Scientist: How does a small protein grip a surface crowded with arginine and lysine, where charged side chains lie among greasy ones? The target is the protein component of ribonuclease P from Deinococci, and the binder has 66 residues.

Target: MLLGSLKGDYAFRRLQKGQAGYSKYLSVRWRGDQEGRIRVGIIVTKKLGKAVKRNLVRRRLLEALRALLREVNFMQGALFKKMPSFSLLIIARPEAVQATYKELEQSLRHALIRAKLIQ

Starting binder: QEPSATLRRVNNKPVKEMIKEMIIHDAEQAGTPEAIAEAKKKVAEMDEEEEEGIEILLYDLPPPSQ

Structure prediction before any mutation:
């Protein structure tokens, strides 16, 4: 099992059955584990736009996620030994190409709250 | 330790199918026939057009208090 929990079909099967949250620009799915770190996958389909646009959405979502995770309180299911420990999958909707950074950040926050990852 | 992001293509067939199922399931949560039809069209195009798999950006973050 090399590297991250998001590389094999076992990891994705667990996320498929994990807790989910849906919002205007994206969905999230997550599953707590005992690895002691946060592993993230971001999927942006080719129909969302050209490669430059897809990369912009990925970068903005990663930046928004990093900012959010520094300031939020995690739900108990996201913790192992009082440390954040989970895998998270973000799937961007095509509409995300039209969103501003602030809209993406708010959509991500709402989805994470609805998925019961953060308070 | 500074985290890094890696763009990968997922070509493993079971993983690709699970991603497609999640996209369709997301559309079903919206509850409109139009959203479901669009999601199914998108999934079919992923198979026909993309020759090397589904792109996923992978990123490992250390816990905030580490």
């Amino acid at each position: 099992m090399l590297l991250g929990s998001l590389k094999g079909d076992y990891a994705f099967r667990r996320l498929q059955k994990g807790q989910a949250g849906y919002s205007k620009y994206l969905s999230v799915r997550w599953r707590g584990d005992q690895e002691g770190r946060i592993r993230v996958g971001i999927i942006v389909t080719k129909k969302l736009g050209k490669a430059v646009k897809r990369n912009l959405v990925r970068r903005r979502l990663l930046e928004a996620l990093r900012a959010l995770l520094r300031e939020v309180n995690f739900m108990q299911g996201a913790l192992f030994k009082k440390m954040p420990s989970f895998s998270l999958l973000i799937i961007a909707r095509p509409e995300a190409v039209q969103a501003t950074y602030k809209e993406l950040e708010q959509s991500l926050r709402h989805a994470l709250i609805r998925a019961k990852l953060i308070q | 330790q500074e985290p890094s992001a890696t763009l990968r293509r997922v070509n493993n067939k079971p993983v690709k199918e699970m991603i497609k199922e999640m996209i369709i399931h997301d559309a079903e949560q919206a509850g409109t026939p139009e959203a479901i039809a669009e999601a199914k069209k998108k999934v079919a195009e992923m198979d026909e057009e993309e020759e090397e798999g589904i792109e996923i950006l992978l990123y490992d973050l250390p816990p905030p208090s580490q």

Colleague: Every structure and binding effect here is a computed estimate, and none is measured. Each step is compared with the reference, the best design so far. Substituted residues are the binder's, and the residues they touch are the target's.

Scientist: Leu57, in the binder's strand, pairs backbones with Ile42 and rests against Ile42 and Arg58. What does tyrosine in its place do to affinity?

Colleague: Raises predicted affinity, so this becomes the reference. Tyr57 keeps the pairing and the Arg58 contact but loses side-chain packing on Ile42. Aromatic rings suit arginine, though the whole binder shifts, so the cause may lie elsewhere.

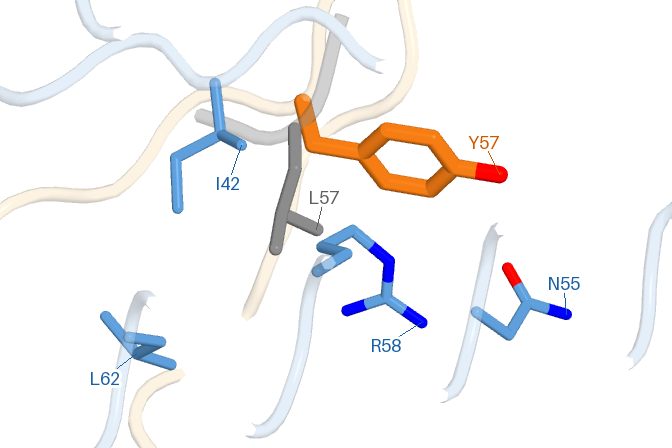
Tyrosine in place of Leu57 near Ile42 and Arg58, with the old side chain gray, the new orange and target residues blue. Throughout, dashed lines are the polar contacts of just the one model drawn; a bond that most other predictions lack is treated as absent in the text.

Scientist: Helical Met18 touches Phe12, Gln16, Arg29 and Leu89. In the strand, Glu55 forms a salt bridge with Arg54, and Asp60 with Arg37 and Arg39. With lysine, isoleucine and serine in their respective places, does binding drop?

Colleague: Yes, predicted binding falls sharply, and no reliable placement emerges. Removing acids and adding a base plausibly suits this positive surface poorly, but the individual effects are inseparable.

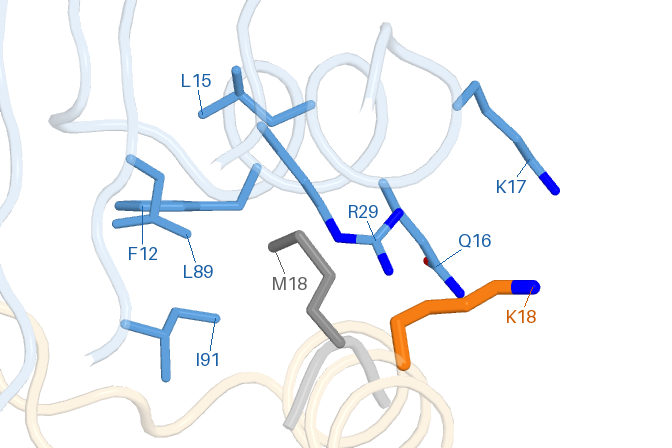
Lysine in place of Met18, overlaid on the earlier pose near Phe12, Gln16, Arg29 and Leu89.

Scientist: Helical Met22 lies against the target's Tyr22, Ser27, Ile91 and Arg93. Imagine the reference with glutamine there. How would affinity compare?

Colleague: Higher, by prediction, and Gln22 is carried forward. Its amide hydrogen-bonds to Ser27 and the backbone of Ile91, probably satisfying polar groups that methionine cannot. The binder's Gly53 and Glu55 also gain backbone pairing with Lys46 and Val44.

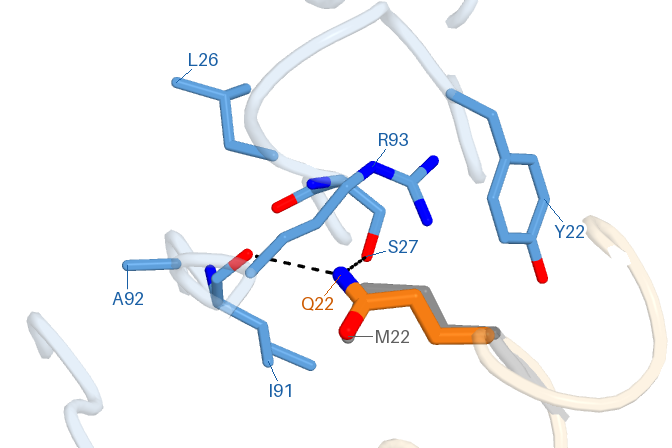
Glutamine in place of Met22 near the target's Tyr22, Ser27, Ile91 and Arg93.

Scientist: Thr6 has no lasting contact. Tyr57 pairs with Ile42 and touches Val44 and Arg58. Tyr59 pairs with Val40, packs against Ile42 and Leu62, and hydrogen-bonds to Arg58. What do tryptophan, leucine and phenylalanine, respectively, do?

Colleague: They greatly reduce predicted affinity. The binder shifts, Trp6 finds no partner, and Leu57 touches Arg54 and Arg58 while staying paired. Phe59 retains only Leu62. Its missing hydroxyl may matter, but no substitution is isolated.

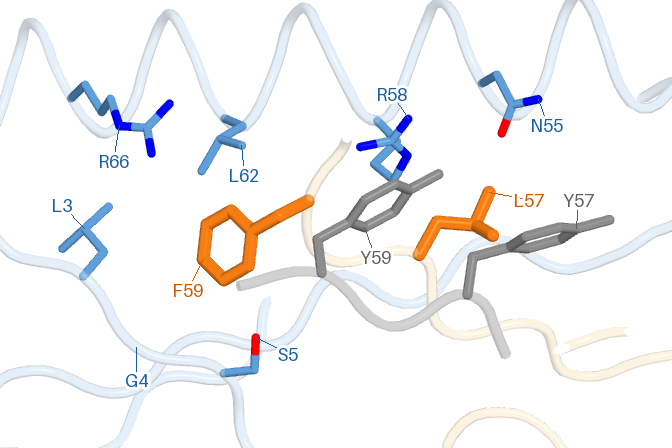
Phenylalanine in place of Tyr59 and leucine in place of Tyr57 near Arg58 and Leu62, with the old binder overlaid on the new pose.

Scientist: Ile54, in the strand, only grazes Ile43, Val44 and Thr45. Judge lysine in its place: does binding drop?

Colleague: Yes, steeply in the prediction. Lys54 has no stable contact, and distant interactions vanish, including the hydrogen bond from the binder's Glu21 to Gln16. Perhaps isoleucine supports the binder's own structure; its light target contacts don't explain so large a loss.

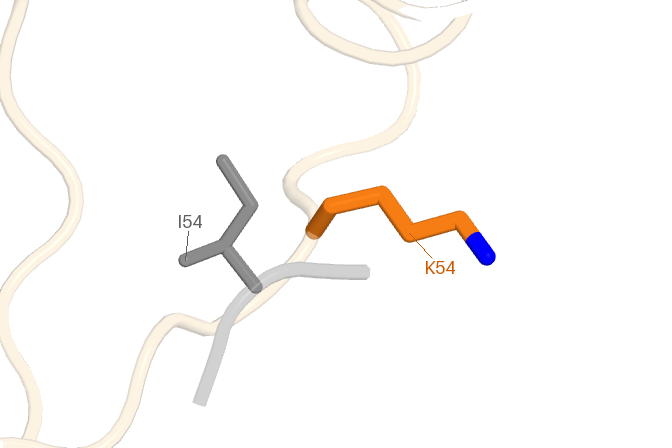
Lysine in place of Ile54, with the old binder overlaid on the new pose and no target residue near enough to draw.

Scientist: Asp60 now touches Leu2 and forms a salt bridge with Arg37. How would a version with asparagine compare?

Colleague: Comparable predicted affinity, so the reference stays. Asn60 merely brushes Ile38 and Arg39, suggesting that the salt bridge contributes little.

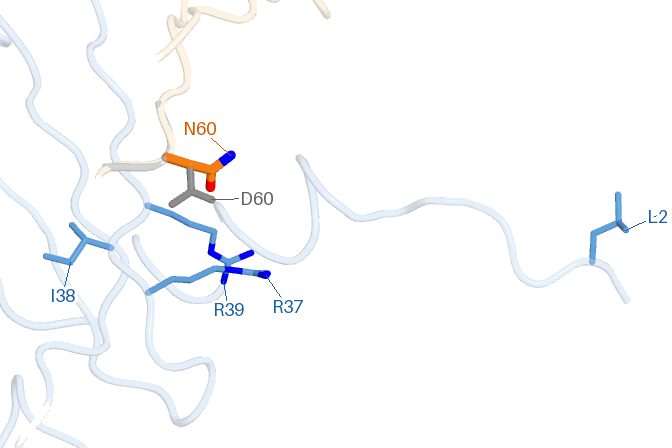
Asparagine in place of Asp60 near Leu2, Arg37 and Arg39.

Scientist: Pro62, just past the strand, scarcely reaches Ile38. What does valine in its place do?

Colleague: It leaves predicted affinity about where it was. Val62 makes no persistent contact, so this position seems peripheral.

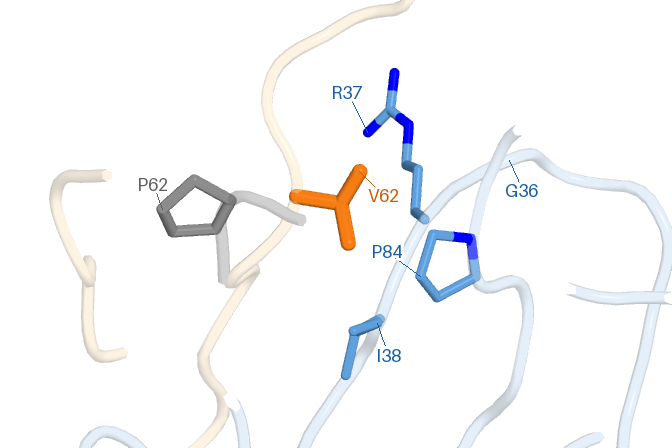
Valine in place of Pro62 near Arg37, Ile38 and Pro84.

Scientist: Glu52 has no regular partner, Glu55 engages Val44 and Arg54, and Tyr59 holds Val40, Ile42, Leu62 and Arg58. With methionine, histidine and lysine, respectively, does binding drop?

Colleague: Yes, it is predicted to drop. Met52 stays unengaged, and His55 touches Arg54 without a salt bridge. Lys59 loses the Ile42 packing and Arg58 hydrogen bond, and brings positive charge near Arg66. Backbone pairing survives, so these side-chain changes may share the blame.

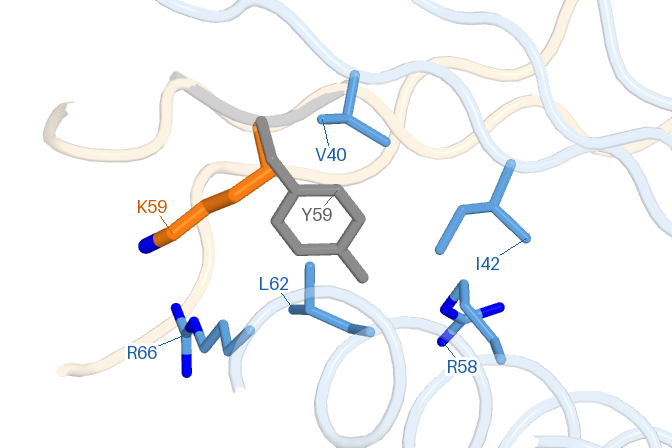
Lysine in place of Tyr59 near Ile42, Arg58, Leu62 and Arg66.

Scientist: Imagine only leucine in place of Tyr59, whose ring meets Ile42 and Leu62 and whose hydroxyl reaches Arg58. How would affinity compare?

Colleague: Lower than the reference, as modelled. Leu59 keeps the pairing and packs against Val40 and Leu62, but loses Ile42 and Arg58. This spot apparently wants both a ring and a polar tip.

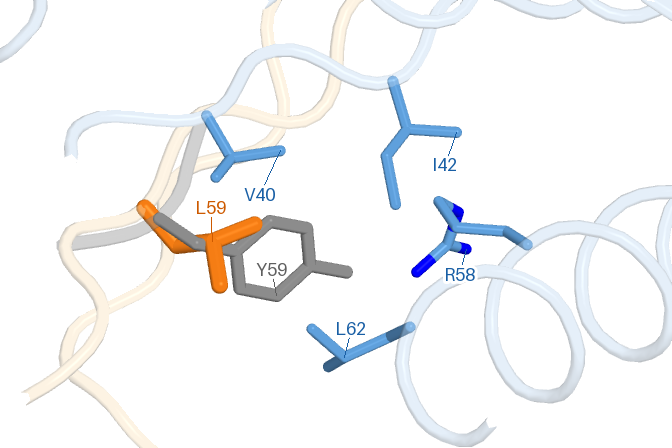
Leucine in place of Tyr59 near Val40, Ile42, Arg58 and Leu62.

Scientist: Glu45, in the second helix, has no stable target contact in the reference. What does lysine in its place do?

Colleague: Predicted affinity hardly moves. Lys45 is equally unengaged, which probably makes the charge reversal tolerable.

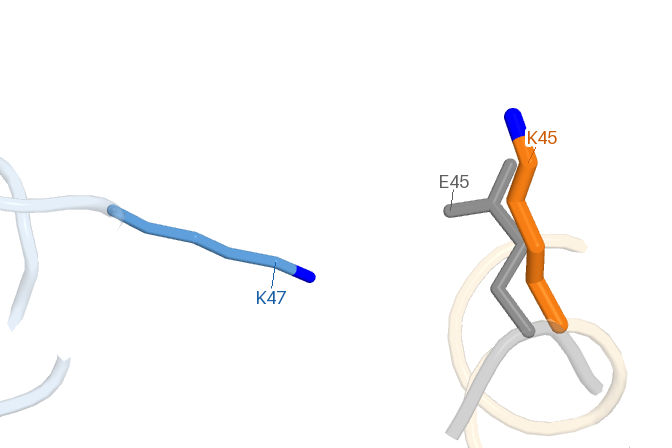
Lysine in place of Glu45 near Lys47.

Scientist: Helical Ile19 lightly touches Ile43, Thr45 and Ile91. Judge tryptophan in its place: does binding drop?

Colleague: Yes, the predicted loss is large. Trp19 presses against Thr45, Ile91, Ala92 and Pro94, but the binder's Gln22 loses its bond to the Ile91 backbone, and Glu55 its packing on Val44. The bulky ring probably displaces better interactions.

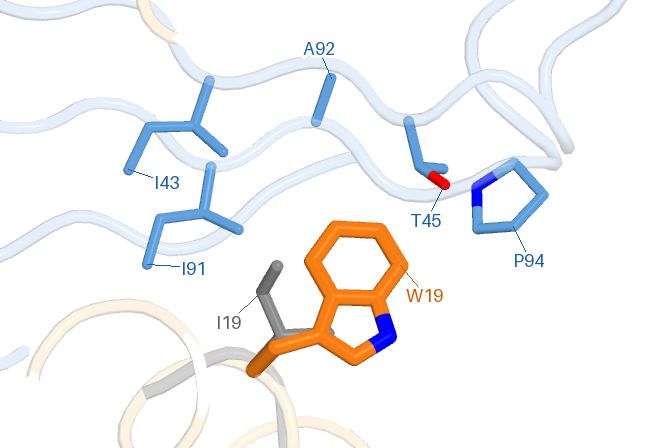
Tryptophan in place of Ile19 near Thr45, Ile91, Ala92 and Pro94.

Scientist: Leu61 pairs backbones with Ile38 and nestles among Ile38, Val40, Leu65 and Arg66. How would a version with glutamine compare?

Colleague: Its expected affinity is lower. Gln61 retains only the backbone pairing, and the binder's Pro64 loses Leu69. A polar amide seems ill suited to this largely hydrophobic patch.

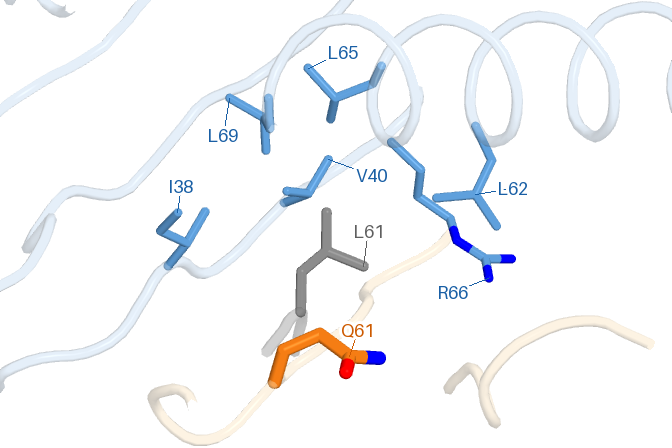
Glutamine in place of Leu61 near Ile38, Val40, Leu65 and Arg66.

Scientist: Glu2, in the opening loop, just skims Arg66. What does arginine in its place do?

Colleague: It leaves computed affinity essentially alone. Arg2 only grazes Arg59, and a loose tail can presumably avoid much of the repulsion.

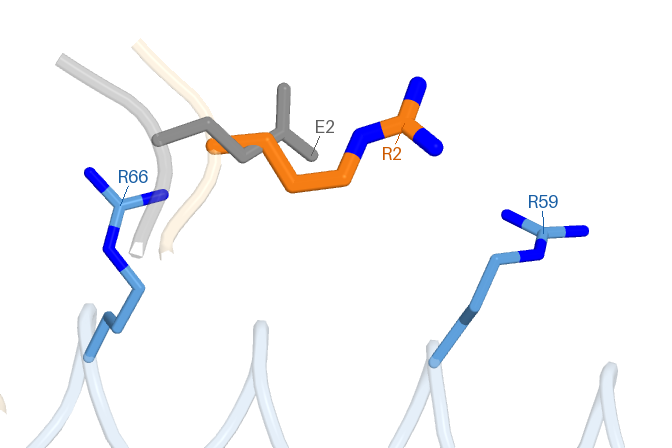
Arginine in place of Glu2 near Arg59 and Arg66.

Scientist: Arg8 brushes Phe12, Tyr59 engages Val40, Ile42, Leu62 and Arg58, and Leu61 sits among Ile38, Val40, Leu65 and Arg66. With threonine, histidine and isoleucine, respectively, does binding drop?

Colleague: Yes, in the prediction. Thr8 has no lasting contact, His59 keeps the packing but misses Arg58, and Ile61 loses Arg66. None is isolated, although every replacement of Tyr59 loses that hydrogen bond and belongs to a design predicted to bind less well.

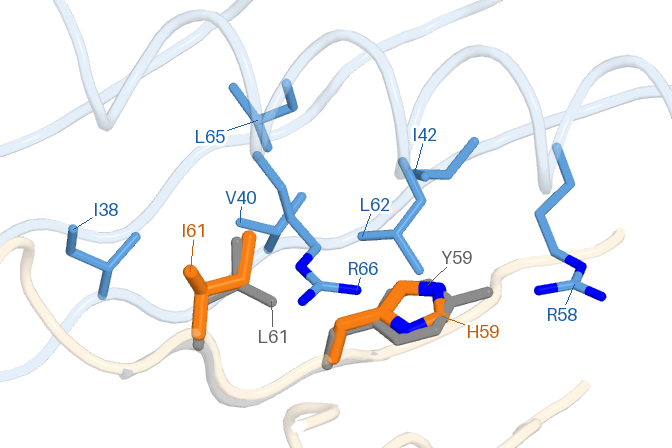
Isoleucine in place of Leu61 and histidine in place of Tyr59 near Val40, Arg58, Leu65 and Arg66.

Scientist: Imagine aspartate in place of Glu2, with its faint Arg66 contact. How would affinity compare?

Colleague: Roughly unchanged, by prediction. Asp2 forms a salt bridge with Arg58, but an exposed pairing on a mobile tail is probably worth little.

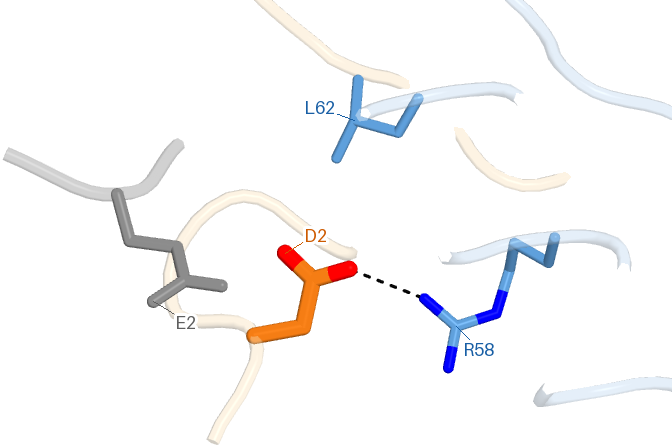
Aspartate in place of Glu2 near Arg58 and Leu62, with the old binder overlaid on the new pose.

Scientist: What does tyrosine do in place of Asp60, the partner of Leu2 and Arg37?

Colleague: Predicted affinity holds steady. Tyr60 lies against Arg37 and Arg39. As with asparagine, the charge appears dispensable.

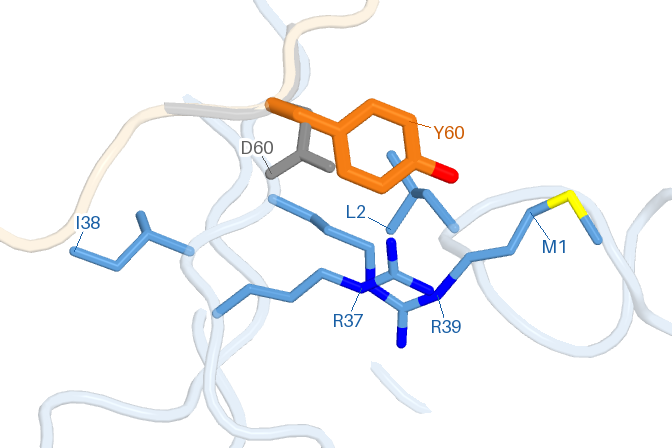
Tyrosine in place of Asp60 near Arg37 and Arg39.

Scientist: Ala5 and Glu52, both in loops, have no regular partners, while helical Asp26 forms a salt bridge with Arg93. With isoleucine in place of Ala5, alanine in place of Asp26 and aspartate in place of Glu52, does binding drop?

Colleague: No, predicted binding climbs, and all three are kept. Ile5 packs against Leu3, Ala26 hardly reaches Arg93, and Asp52 stays free. The binder's Glu2 gains a salt bridge with Arg66, while Tyr57 loses Val44. The added hydrophobic contact may help, but no single substitution can be credited.

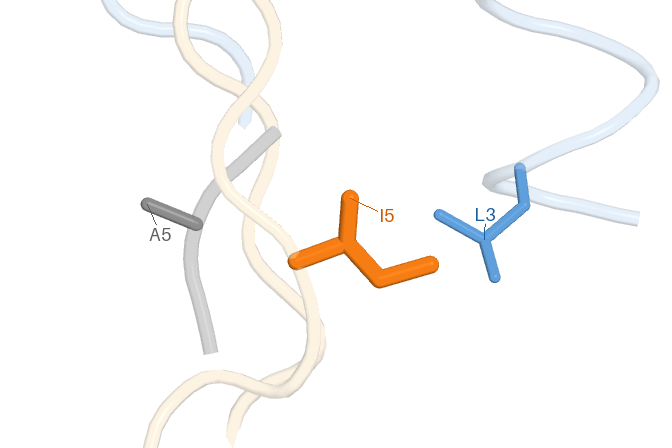
Isoleucine in place of Ala5 near Leu3.

Scientist: Which design comes out best overall?

Colleague: That one, predicted to bind far better than the start, with a confidently modelled interface. It carries Ile5, Gln22, Ala26, Asp52 and Tyr57.

Final binder: QEPSITLRRVNNKPVKEMIKEQIIHAAEQAGTPEAIAEAKKKVAEMDEEEEDGIEIYLYDLPPPSQ

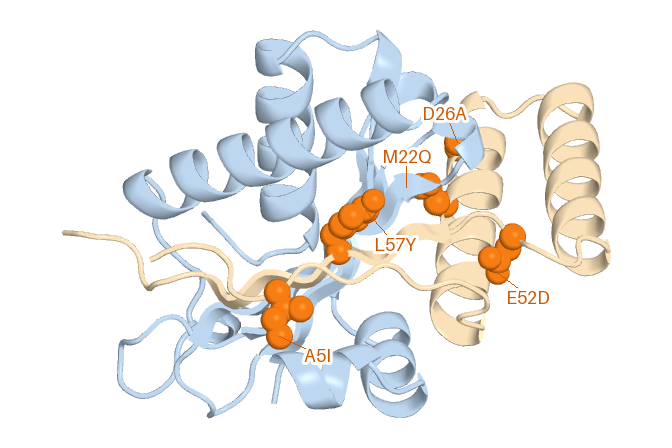
The final complex, with the target pale blue, the binder pale orange and side chains that differ from the start as orange spheres.

Scientist: So what does this target want?

Colleague: The predictions favor a strand paired along the target's Ile38 to Val44. On it, the binder's Tyr57 lies against Arg58, Tyr59 combines packing with a hydrogen bond to Arg58, and Leu61 fills the hydrophobic patch by Val40 and Leu65. In the binder's helix, Val15 and Met18 supply greasy contacts, while position 22 favors an amide that reaches Ser27 and the Ile91 backbone.

Binder positions 2, 45, 60 and 62 tolerate the changes tried, and salt bridges at 2 and 60 seem to add little. The predictions argue against tryptophan's bulk at 19, lysine at 54, a polar side chain at 61, and giving up the tyrosine at 59.